# Mutating a minibinder against oomycete profilin

The target was profilin from Oomycota: MEGKTLRAANSSSNVLTDDASNNVTATEPVTLASLQESIKVHSEWVKHVVFDGEGKILASNVKPLEGEVAAFLKLFNKREDTMASGIVLLNEQYDVHRFHPPLVYGRRGDPSQEEGEGIAVCKVTQGSRTLCCLITYVYPTLSARAVPQLKEFCETQCKLL

The starting minibinder was: MSAIEIMAEIFIGVLEGKYDDPEFALDMMEALLDERPPSMTPEEIEVMERMYEYLKKKVEEER

Predicted complex (target, then binder):
Amino acid sequence: MEGKTLRAANSSSNVLTDDASNNVTATEPVTLASLQESIKVHSEWVKHVVFDGEGKILASNVKPLEGEVAAFLKLFNKREDTMASGIVLLNEQYDVHRFHPPLVYGRRGDPSQEEGEGIAVCKVTQGSRTLCCLITYVYPTLSARAVPQLKEFCETQCKLL
Amino acid sequence: MSAIEIMAEIFIGVLEGKYDDPEFALDMMEALLDERPPSMTPEEIEVMERMYEYLKKKVEEER
Repeated sequence: MEGKTLRAANSSSNVLTDDASNNVTATEPVTLASLQESIKVHSEWVKHVVFDGEGKILASNVKPLEGEVAAFLKLFNKREDTMASGIVLLNEQYDVHRFHPPLVYGRRGDPSQEEGEGIAVCKVTQGSRTLCCLITYVYPTLSARAVPQLKEFCETQCKLL
Repeated sequence: MSAIEIMAEIFIGVLEGKYDDPEFALDMMEALLDERPPSMTPEEIEVMERMYEYLKKKVEEER
């Protein structure tokens, strides 16, 4: 029952940050660290690469080969080029099956086989800032599950970074 | 969650207006039909194809 002691500690640390506390608690800012934590929630994502409009990798659990990220940046330019080129990650060729900006996605291998792997890339912009996220996923994870997860992640995390 | 359960969730979501872009929902249904995981029965495939065609027609009529 020593309220005076608690009040003194509160006045020295709490009272002076009332506006700052409201700003901090009113919105949870997205940082690179918090974005990386949110990726971990998606246990079905086998590989991930988050990169910016200049091809700088911001977060990943793999190391793309030379030229691969630069090619990812071109995936949203023209449907015909993208459908023809496909996607190459770690020197593996994936076919593009759907071109639906802000998403491009497809697969390598037989979808019904354990060897098959889906791939999806989403691009978001906020002002002049561009971020992209690429993921892969394997059976039993279907594109109709993984692709909406990626879209939501990009809209709620990448766009706000 | 099974392929037919995912298909039904998308179907209901489109009818409830949850998709800002219903063409994206149609793309997801197409992907399910293309992937055809081994657990899908011929009867489930037929139902899913009918659900897809119904929604595709409805989306085209509402453009």

Every structure described here, and every gain, loss or tie in binding, was computed rather than measured.

## The target's His100 pocket and its surroundings

The first mutant combined p.Phe24His and p.Glu35Gln in the binder's second helix. In the starting design, the initial baseline, Phe24 nestled among target His100, Leu103, Val147, Pro148 and Lys151. Binder Glu35 formed a salt bridge with target Arg107, hydrogen-bonded to Ser143 and lay against Pro111 and Leu142. The pair was predicted to be severely detrimental to binding. No reliable pose emerged, so the loss could not be traced to particular contacts or to either mutation.

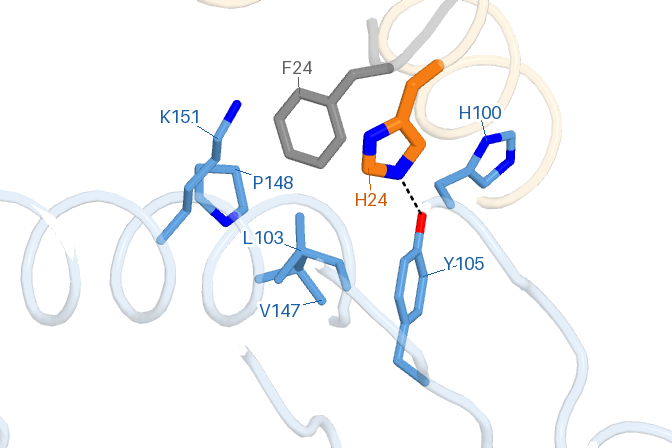
The p.Phe24His site, with the old side chain gray, the new one orange, and target residues including His100, Leu103 and Val147 blue. Dashes in these pictures mark polar contacts in a single prediction; the discussion ignores those that don't recur across predictions.

Next, p.Phe24Trp alone replaced the same pocket-filling ring. Predicted affinity worsened. Tryptophan kept its predecessor's partners except target Val147, suggesting that the larger ring sat less comfortably.

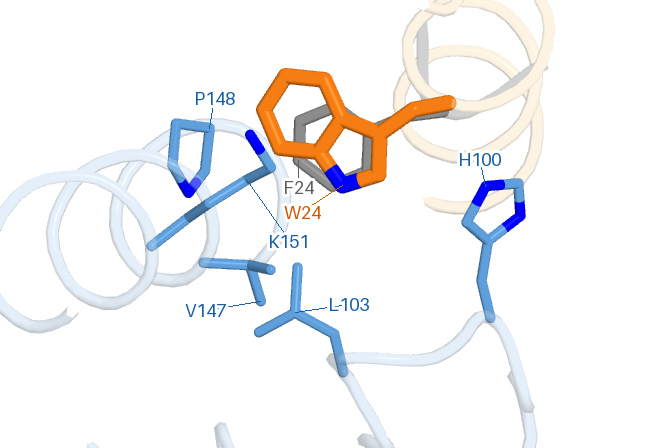
p.Phe24Trp among target His100, Leu103, Val147, Pro148 and Lys151.

Mutations p.Ala3Val and p.Asp27Gln changed a first-helix alanine that grazed target Leu142 and a second-helix aspartate that leaned on Arg98 and hydrogen-bonded to His100. They yielded a binder expected to grip less firmly than the baseline. Val3 remained peripheral, while Gln27 merely rested on target His100. The pose shifted, costing binder Asp21 and Phe24 their His100 contacts and Glu30 its backbone hydrogen bond to Arg98. The short acid may have helped position the helix.

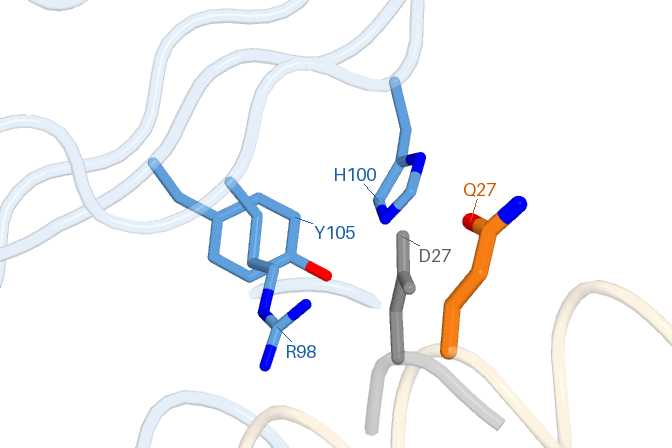
p.Asp27Gln beside target Arg98, His100 and Tyr105.

## Between target Ala144 and Arg98

The pair p.Ile6Glu and p.Leu32Phe altered binder residues that both contacted target Ala144, with Leu32 also reaching Leu142. The model rated it detrimental to binding. Glu6 gained a salt bridge to target Arg145, while Phe32 kept only Ala144. The charge pair perhaps could not repay the disturbed nonpolar packing.

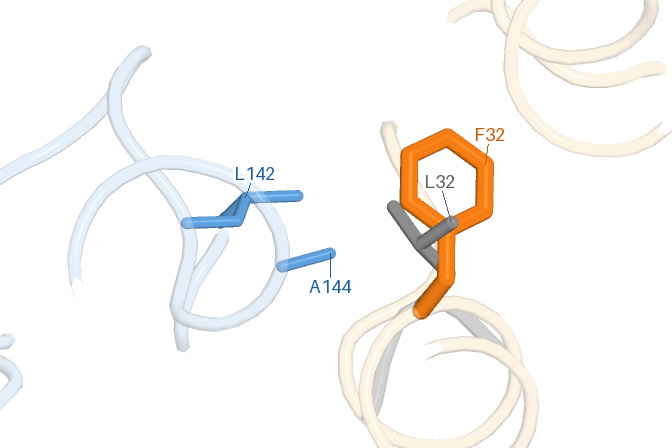
p.Leu32Phe beside target Leu142 and Ala144.

With p.Glu30Tyr, the second helix gave up an acid that held target Arg98 through a salt bridge and a backbone hydrogen bond. Computed affinity fell. Tyrosine simply lay against the arginine, binder Asp34 also lost its salt bridge there, and Phe24 left target His100. Arg98 seemed to prefer a complementary charge to a ring.

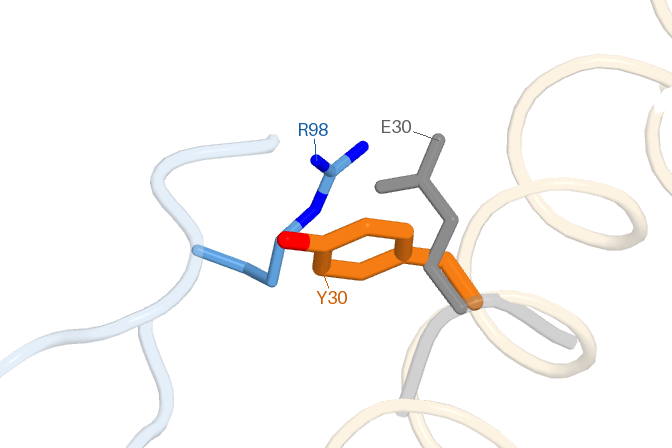
p.Glu30Tyr beside target Arg98.

Mutations p.Ile10Tyr and p.Phe24Tyr replaced a first-helix residue that skimmed target Ala144 and the ring in the His100 pocket. The resulting binder was predicted to grip about as firmly as the baseline, and neither was kept. Tyr10 hydrogen-bonded to the backbone of target Ala144, while Tyr24 retained only Leu103 and Lys151. A gain and a loss may have cancelled.

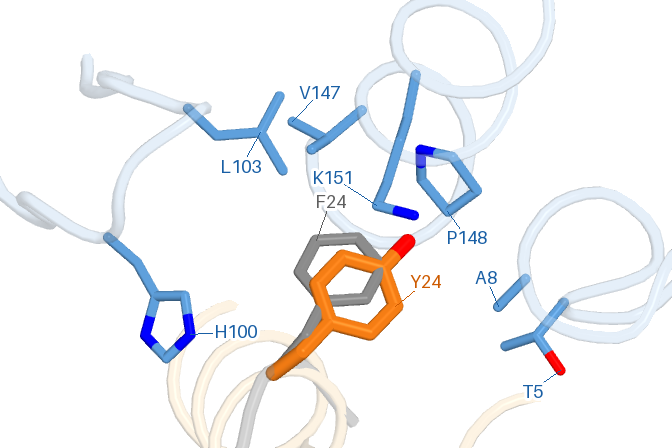
p.Phe24Tyr with target residues including His100, Leu103 and Lys151.

In the second helix, p.Glu23Ser and p.Ala31Ile changed residues with only glancing contacts, Glu23 to target His100 and Ala31 to Arg98 and Ser143. The pair was likely neutral for binding in the model and was set aside. Ile31 settled against target Tyr105, Ser143 and Ala144, but contacts lost by binder Phe24, Glu30 and Pro38 possibly offset this.

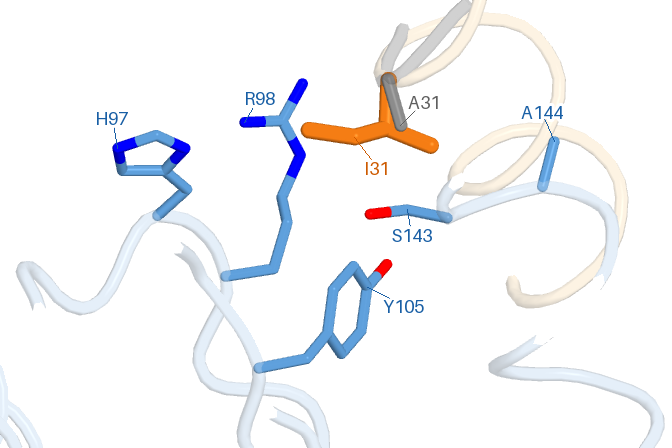
p.Ala31Ile near target Tyr105, Ser143 and Ala144.

Then p.Ala31Lys and p.Glu35His replaced that same alanine and the glutamate linking target Arg107 and Ser143. Predicted affinity dropped sharply. The binder could not be placed with confidence. Removing an acid and adding a positive charge near target Arg98 and Arg107 plausibly spoiled the charge match.

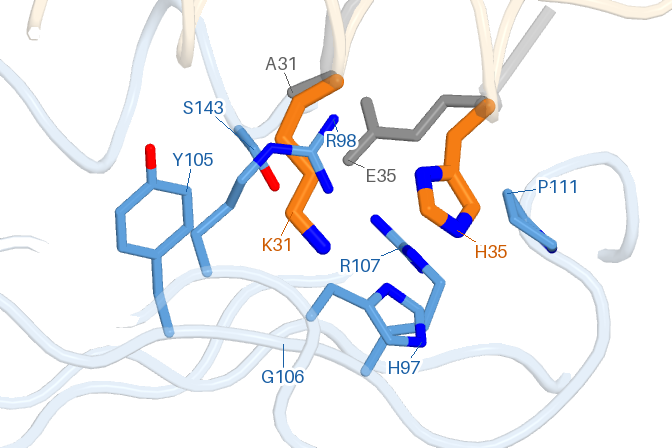
p.Glu35His and p.Ala31Lys laid onto the earlier design's pose, near target Arg98, Arg107 and Ser143.

## The nonpolar patch around target Val147

Mutations p.Glu23Tyr and p.Met28Tyr changed the residue skirting target His100 and a second-helix methionine lying across Tyr105, Ala144, Val147 and Pro148. They yielded a binder predicted to grip more firmly, which became the baseline. Tyr28 exchanged target Tyr105 for Leu103, and binder Phe24 traded Val147 and Pro148 for Pro101 and Pro102. Tyr23 stayed peripheral. A broad ring at position 28 may have filled the patch better, although neither mutation was tested alone.

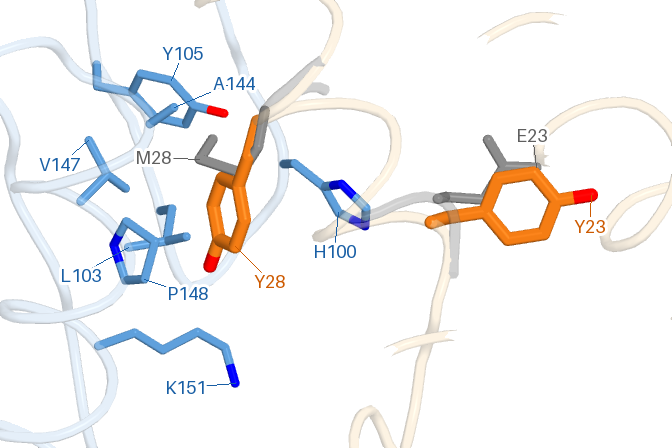
p.Met28Tyr and p.Glu23Tyr with target His100, Leu103, Ala144, Val147 and Pro148.

On this baseline, p.Tyr28Glu and p.Glu30Lys replaced the ring covering that patch and an acid paired with target Arg98. The combination was expected to be strongly detrimental to binding. No dependable pose was found. Burying a charge on a nonpolar surface and facing arginine with lysine could each have contributed.

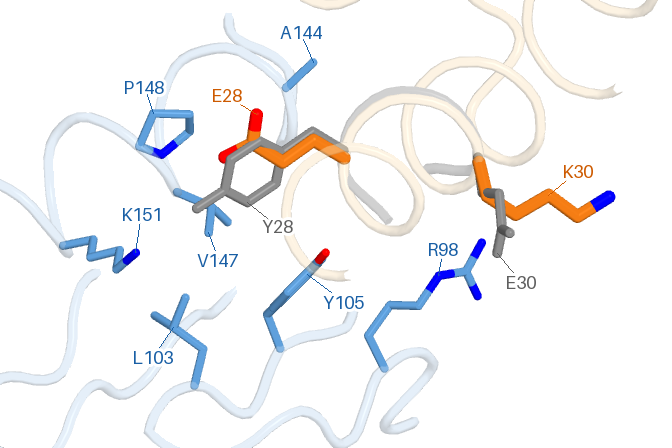
p.Tyr28Glu and p.Glu30Lys with target Arg98, Leu103 and Val147.

## Around target Leu142, Ser143 and the Ser112 loop

Mutation p.Ala31Ser added a hydroxyl where the binder lightly met target Arg98, Tyr105 and Ser143. Modelled affinity was maintained, and alanine stayed. Serine also brushed target Ala144 but formed no hydrogen bond, apparently leaving its hydroxyl little to contribute.

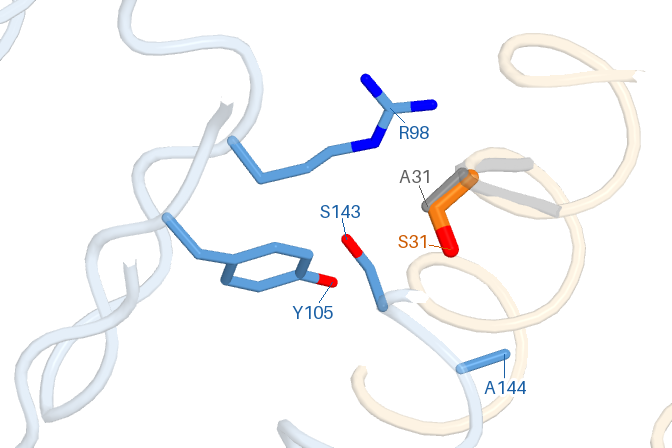
p.Ala31Ser among target Arg98, Tyr105, Ser143 and Ala144.

In the loop after the binder's second helix, p.Arg36Leu and p.Pro38Asp replaced an arginine that grazed target Ser112 and a proline resting on Ser112 and Glu114. The predicted grip was about as firm as before, so the baseline stood. Leu36 had no lasting contact, Asp38 only skimmed target Ser112, and target Leu142 met binder Ile6 instead of Pro37. These loop contacts probably contributed little.

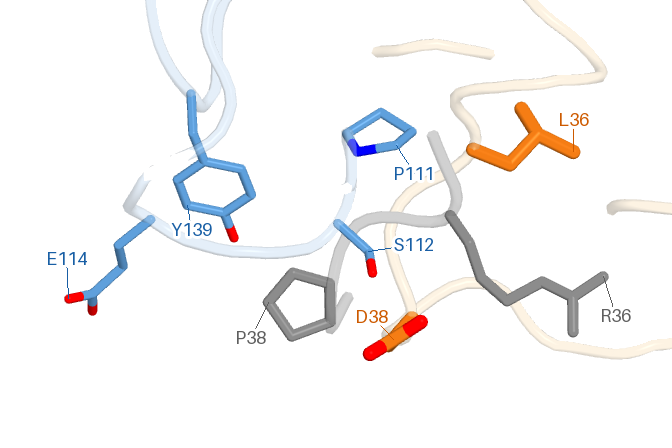
p.Pro38Asp and p.Arg36Leu near target Pro111, Ser112, Glu114 and Tyr139.

The pair p.Glu35Ser and p.Pro37Ile changed the partner of target Arg107 and Ser143 and a loop proline lying on Leu142. It was computed to be highly detrimental to binding. There was no trustworthy pose to inspect. Serine was presumably too short, and lacked the charge, to stand in for glutamate, though losing the proline may also have mattered.

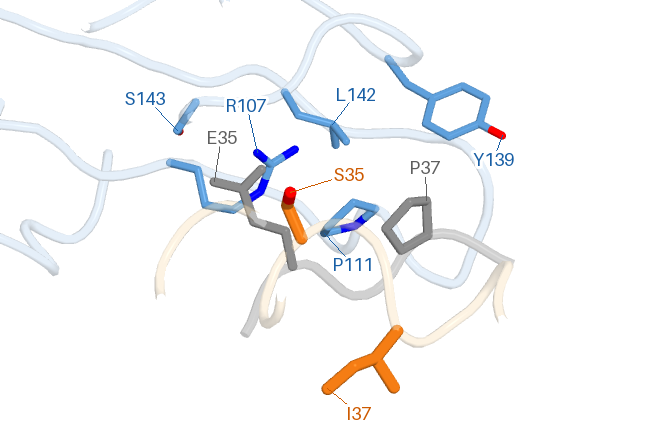
p.Glu35Ser and p.Pro37Ile laid onto the earlier design's pose, near target Arg107, Leu142 and Ser143.

Mutation p.Leu32Val shortened a second-helix side chain that pressed against target Leu142 and Ala144. Predicted affinity improved, and this mutant became the baseline. Valine only grazed those residues and nothing new formed elsewhere, so the contacts did not explain the gain. A preference for less bulk here was possible, and would fit the earlier mutant carrying Phe32.

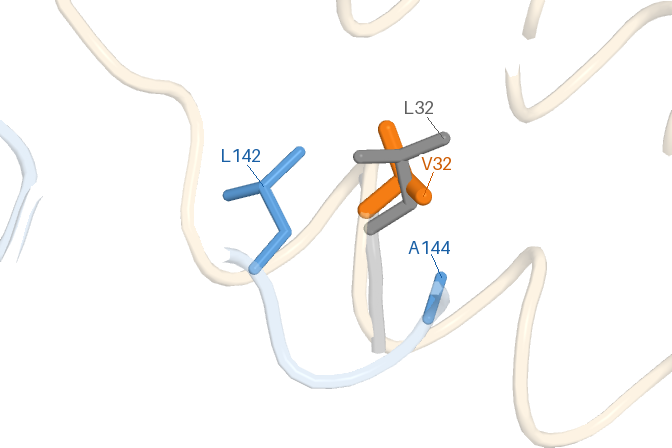
p.Leu32Val beside target Leu142 and Ala144.

## Along the binder's second helix

Mutations p.Tyr28Leu and p.Glu49Lys replaced the ring now spanning target Leu103, Tyr105, Ala144, Val147 and Pro148, and a third-helix residue with no stable target contact. They yielded a binder expected to hold about as firmly as the baseline, and were not retained. Leu28 kept target Ala144, Val147 and Pro148, while binder Phe24 regained Val147 and left Pro101 and Pro102. The two side chains seemed able to share the patch without an aromatic ring at position 28.

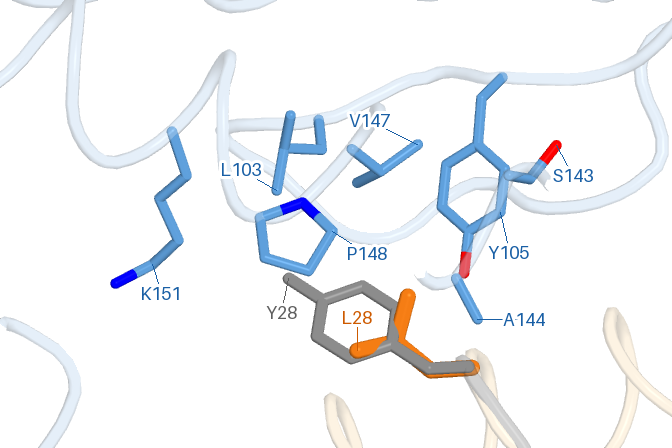
p.Tyr28Leu among target Leu103, Tyr105, Ala144, Val147 and Pro148.

Next, p.Asp34Glu lengthened an acid paired with target Arg98. It was predicted to be neutral for binding, and aspartate stayed. The salt bridge survived, suggesting that charge mattered more than reach.

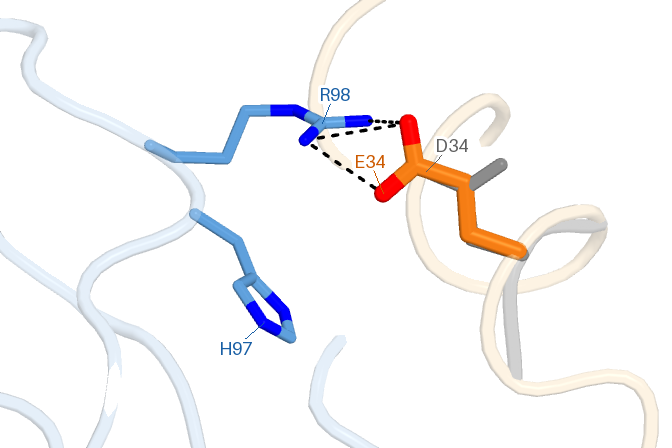
p.Asp34Glu beside target His97 and Arg98.

Together, p.Val32Thr and p.Glu35Pro changed the valine skimming target Leu142 and Ala144 and the glutamate bonded to Arg107 and Ser143. Computed affinity worsened greatly. Thr32 remained marginal, while Pro35 sat against target His97, Arg107 and Pro111 without the glutamate's polar bonds. Binder Asp34 also lost its salt bridge to Arg98, Tyr28 left Tyr105, and Pro37 left Leu142. Besides removing the charge, proline may have distorted the end of the helix.

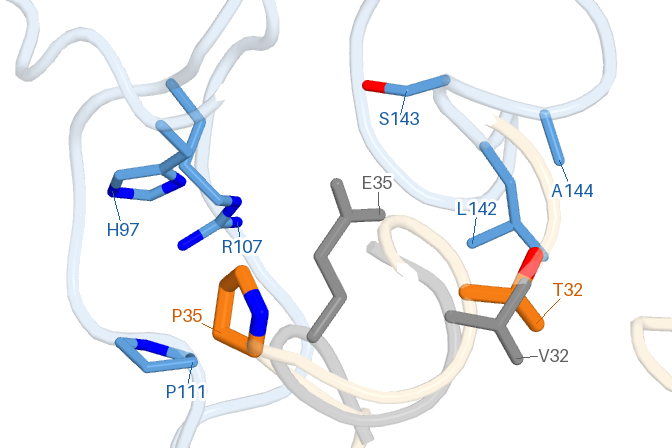
p.Glu35Pro and p.Val32Thr with target Arg107, Pro111, Leu142 and Ser143.

Mutation p.Ala31Ser was tried again on the Val32 baseline, where alanine lightly touched target Arg98 and Ser143. The modelled grip was essentially unchanged, and the mutation was not kept. Serine added only a faint contact with target Ala144, probably too little to matter.

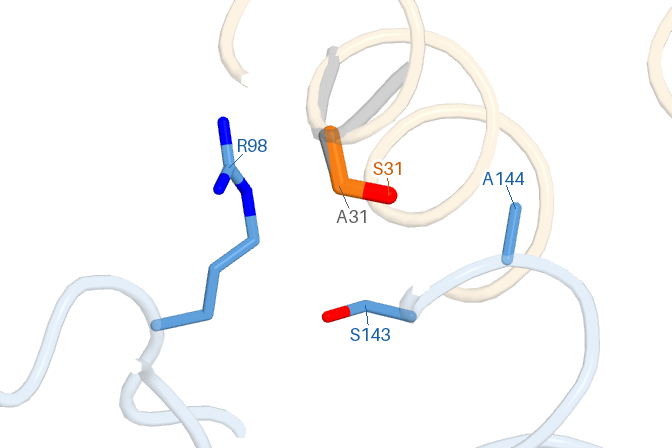
p.Ala31Ser near target Arg98, Ser143 and Ala144.

## The whole interface

The best design carried p.Glu23Tyr, p.Met28Tyr and p.Leu32Val. It had a confidently modelled interface and was predicted to bind far better than the starting design.

Its sequence was: MSAIEIMAEIFIGVLEGKYDDPYFALDYMEAVLDERPPSMTPEEIEVMERMYEYLKKKVEEER

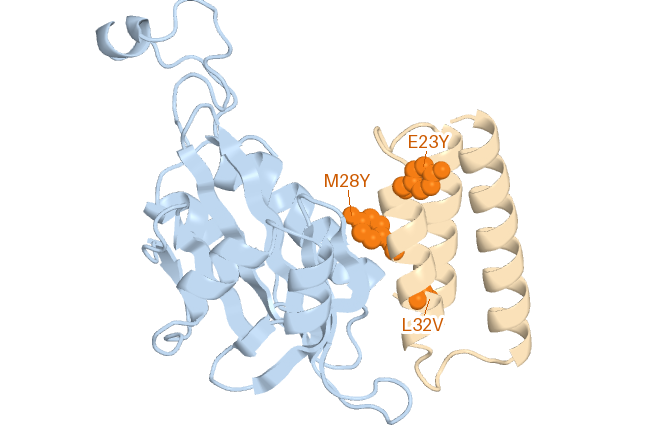
The final complex, with the target pale blue, the binder pale orange, and side chains that differ from the start as orange spheres.

The predictions favored a second helix that offered nonpolar packing beside a row of acids. At binder position 24 they preferred phenylalanine to tryptophan, with tyrosine tolerated in one pair. At position 28, tyrosine or leucine suited the patch around target Ala144, Val147 and Pro148. Valine outperformed leucine at position 32. Binder Asp27, Glu30 and either acid at position 34 complemented target Arg98 and His100, while Glu35 engaged Arg107 and Ser143.

The models argued against removing those acids, putting a charge at position 28, or placing lysine near the target's arginines. Every mutant lacking Glu35 was predicted to bind far worse, although each carried a second mutation, as did those that introduced these charges. Binder positions 23, 36 and 38 appeared more permissive, as did position 31 when its side chain stayed uncharged.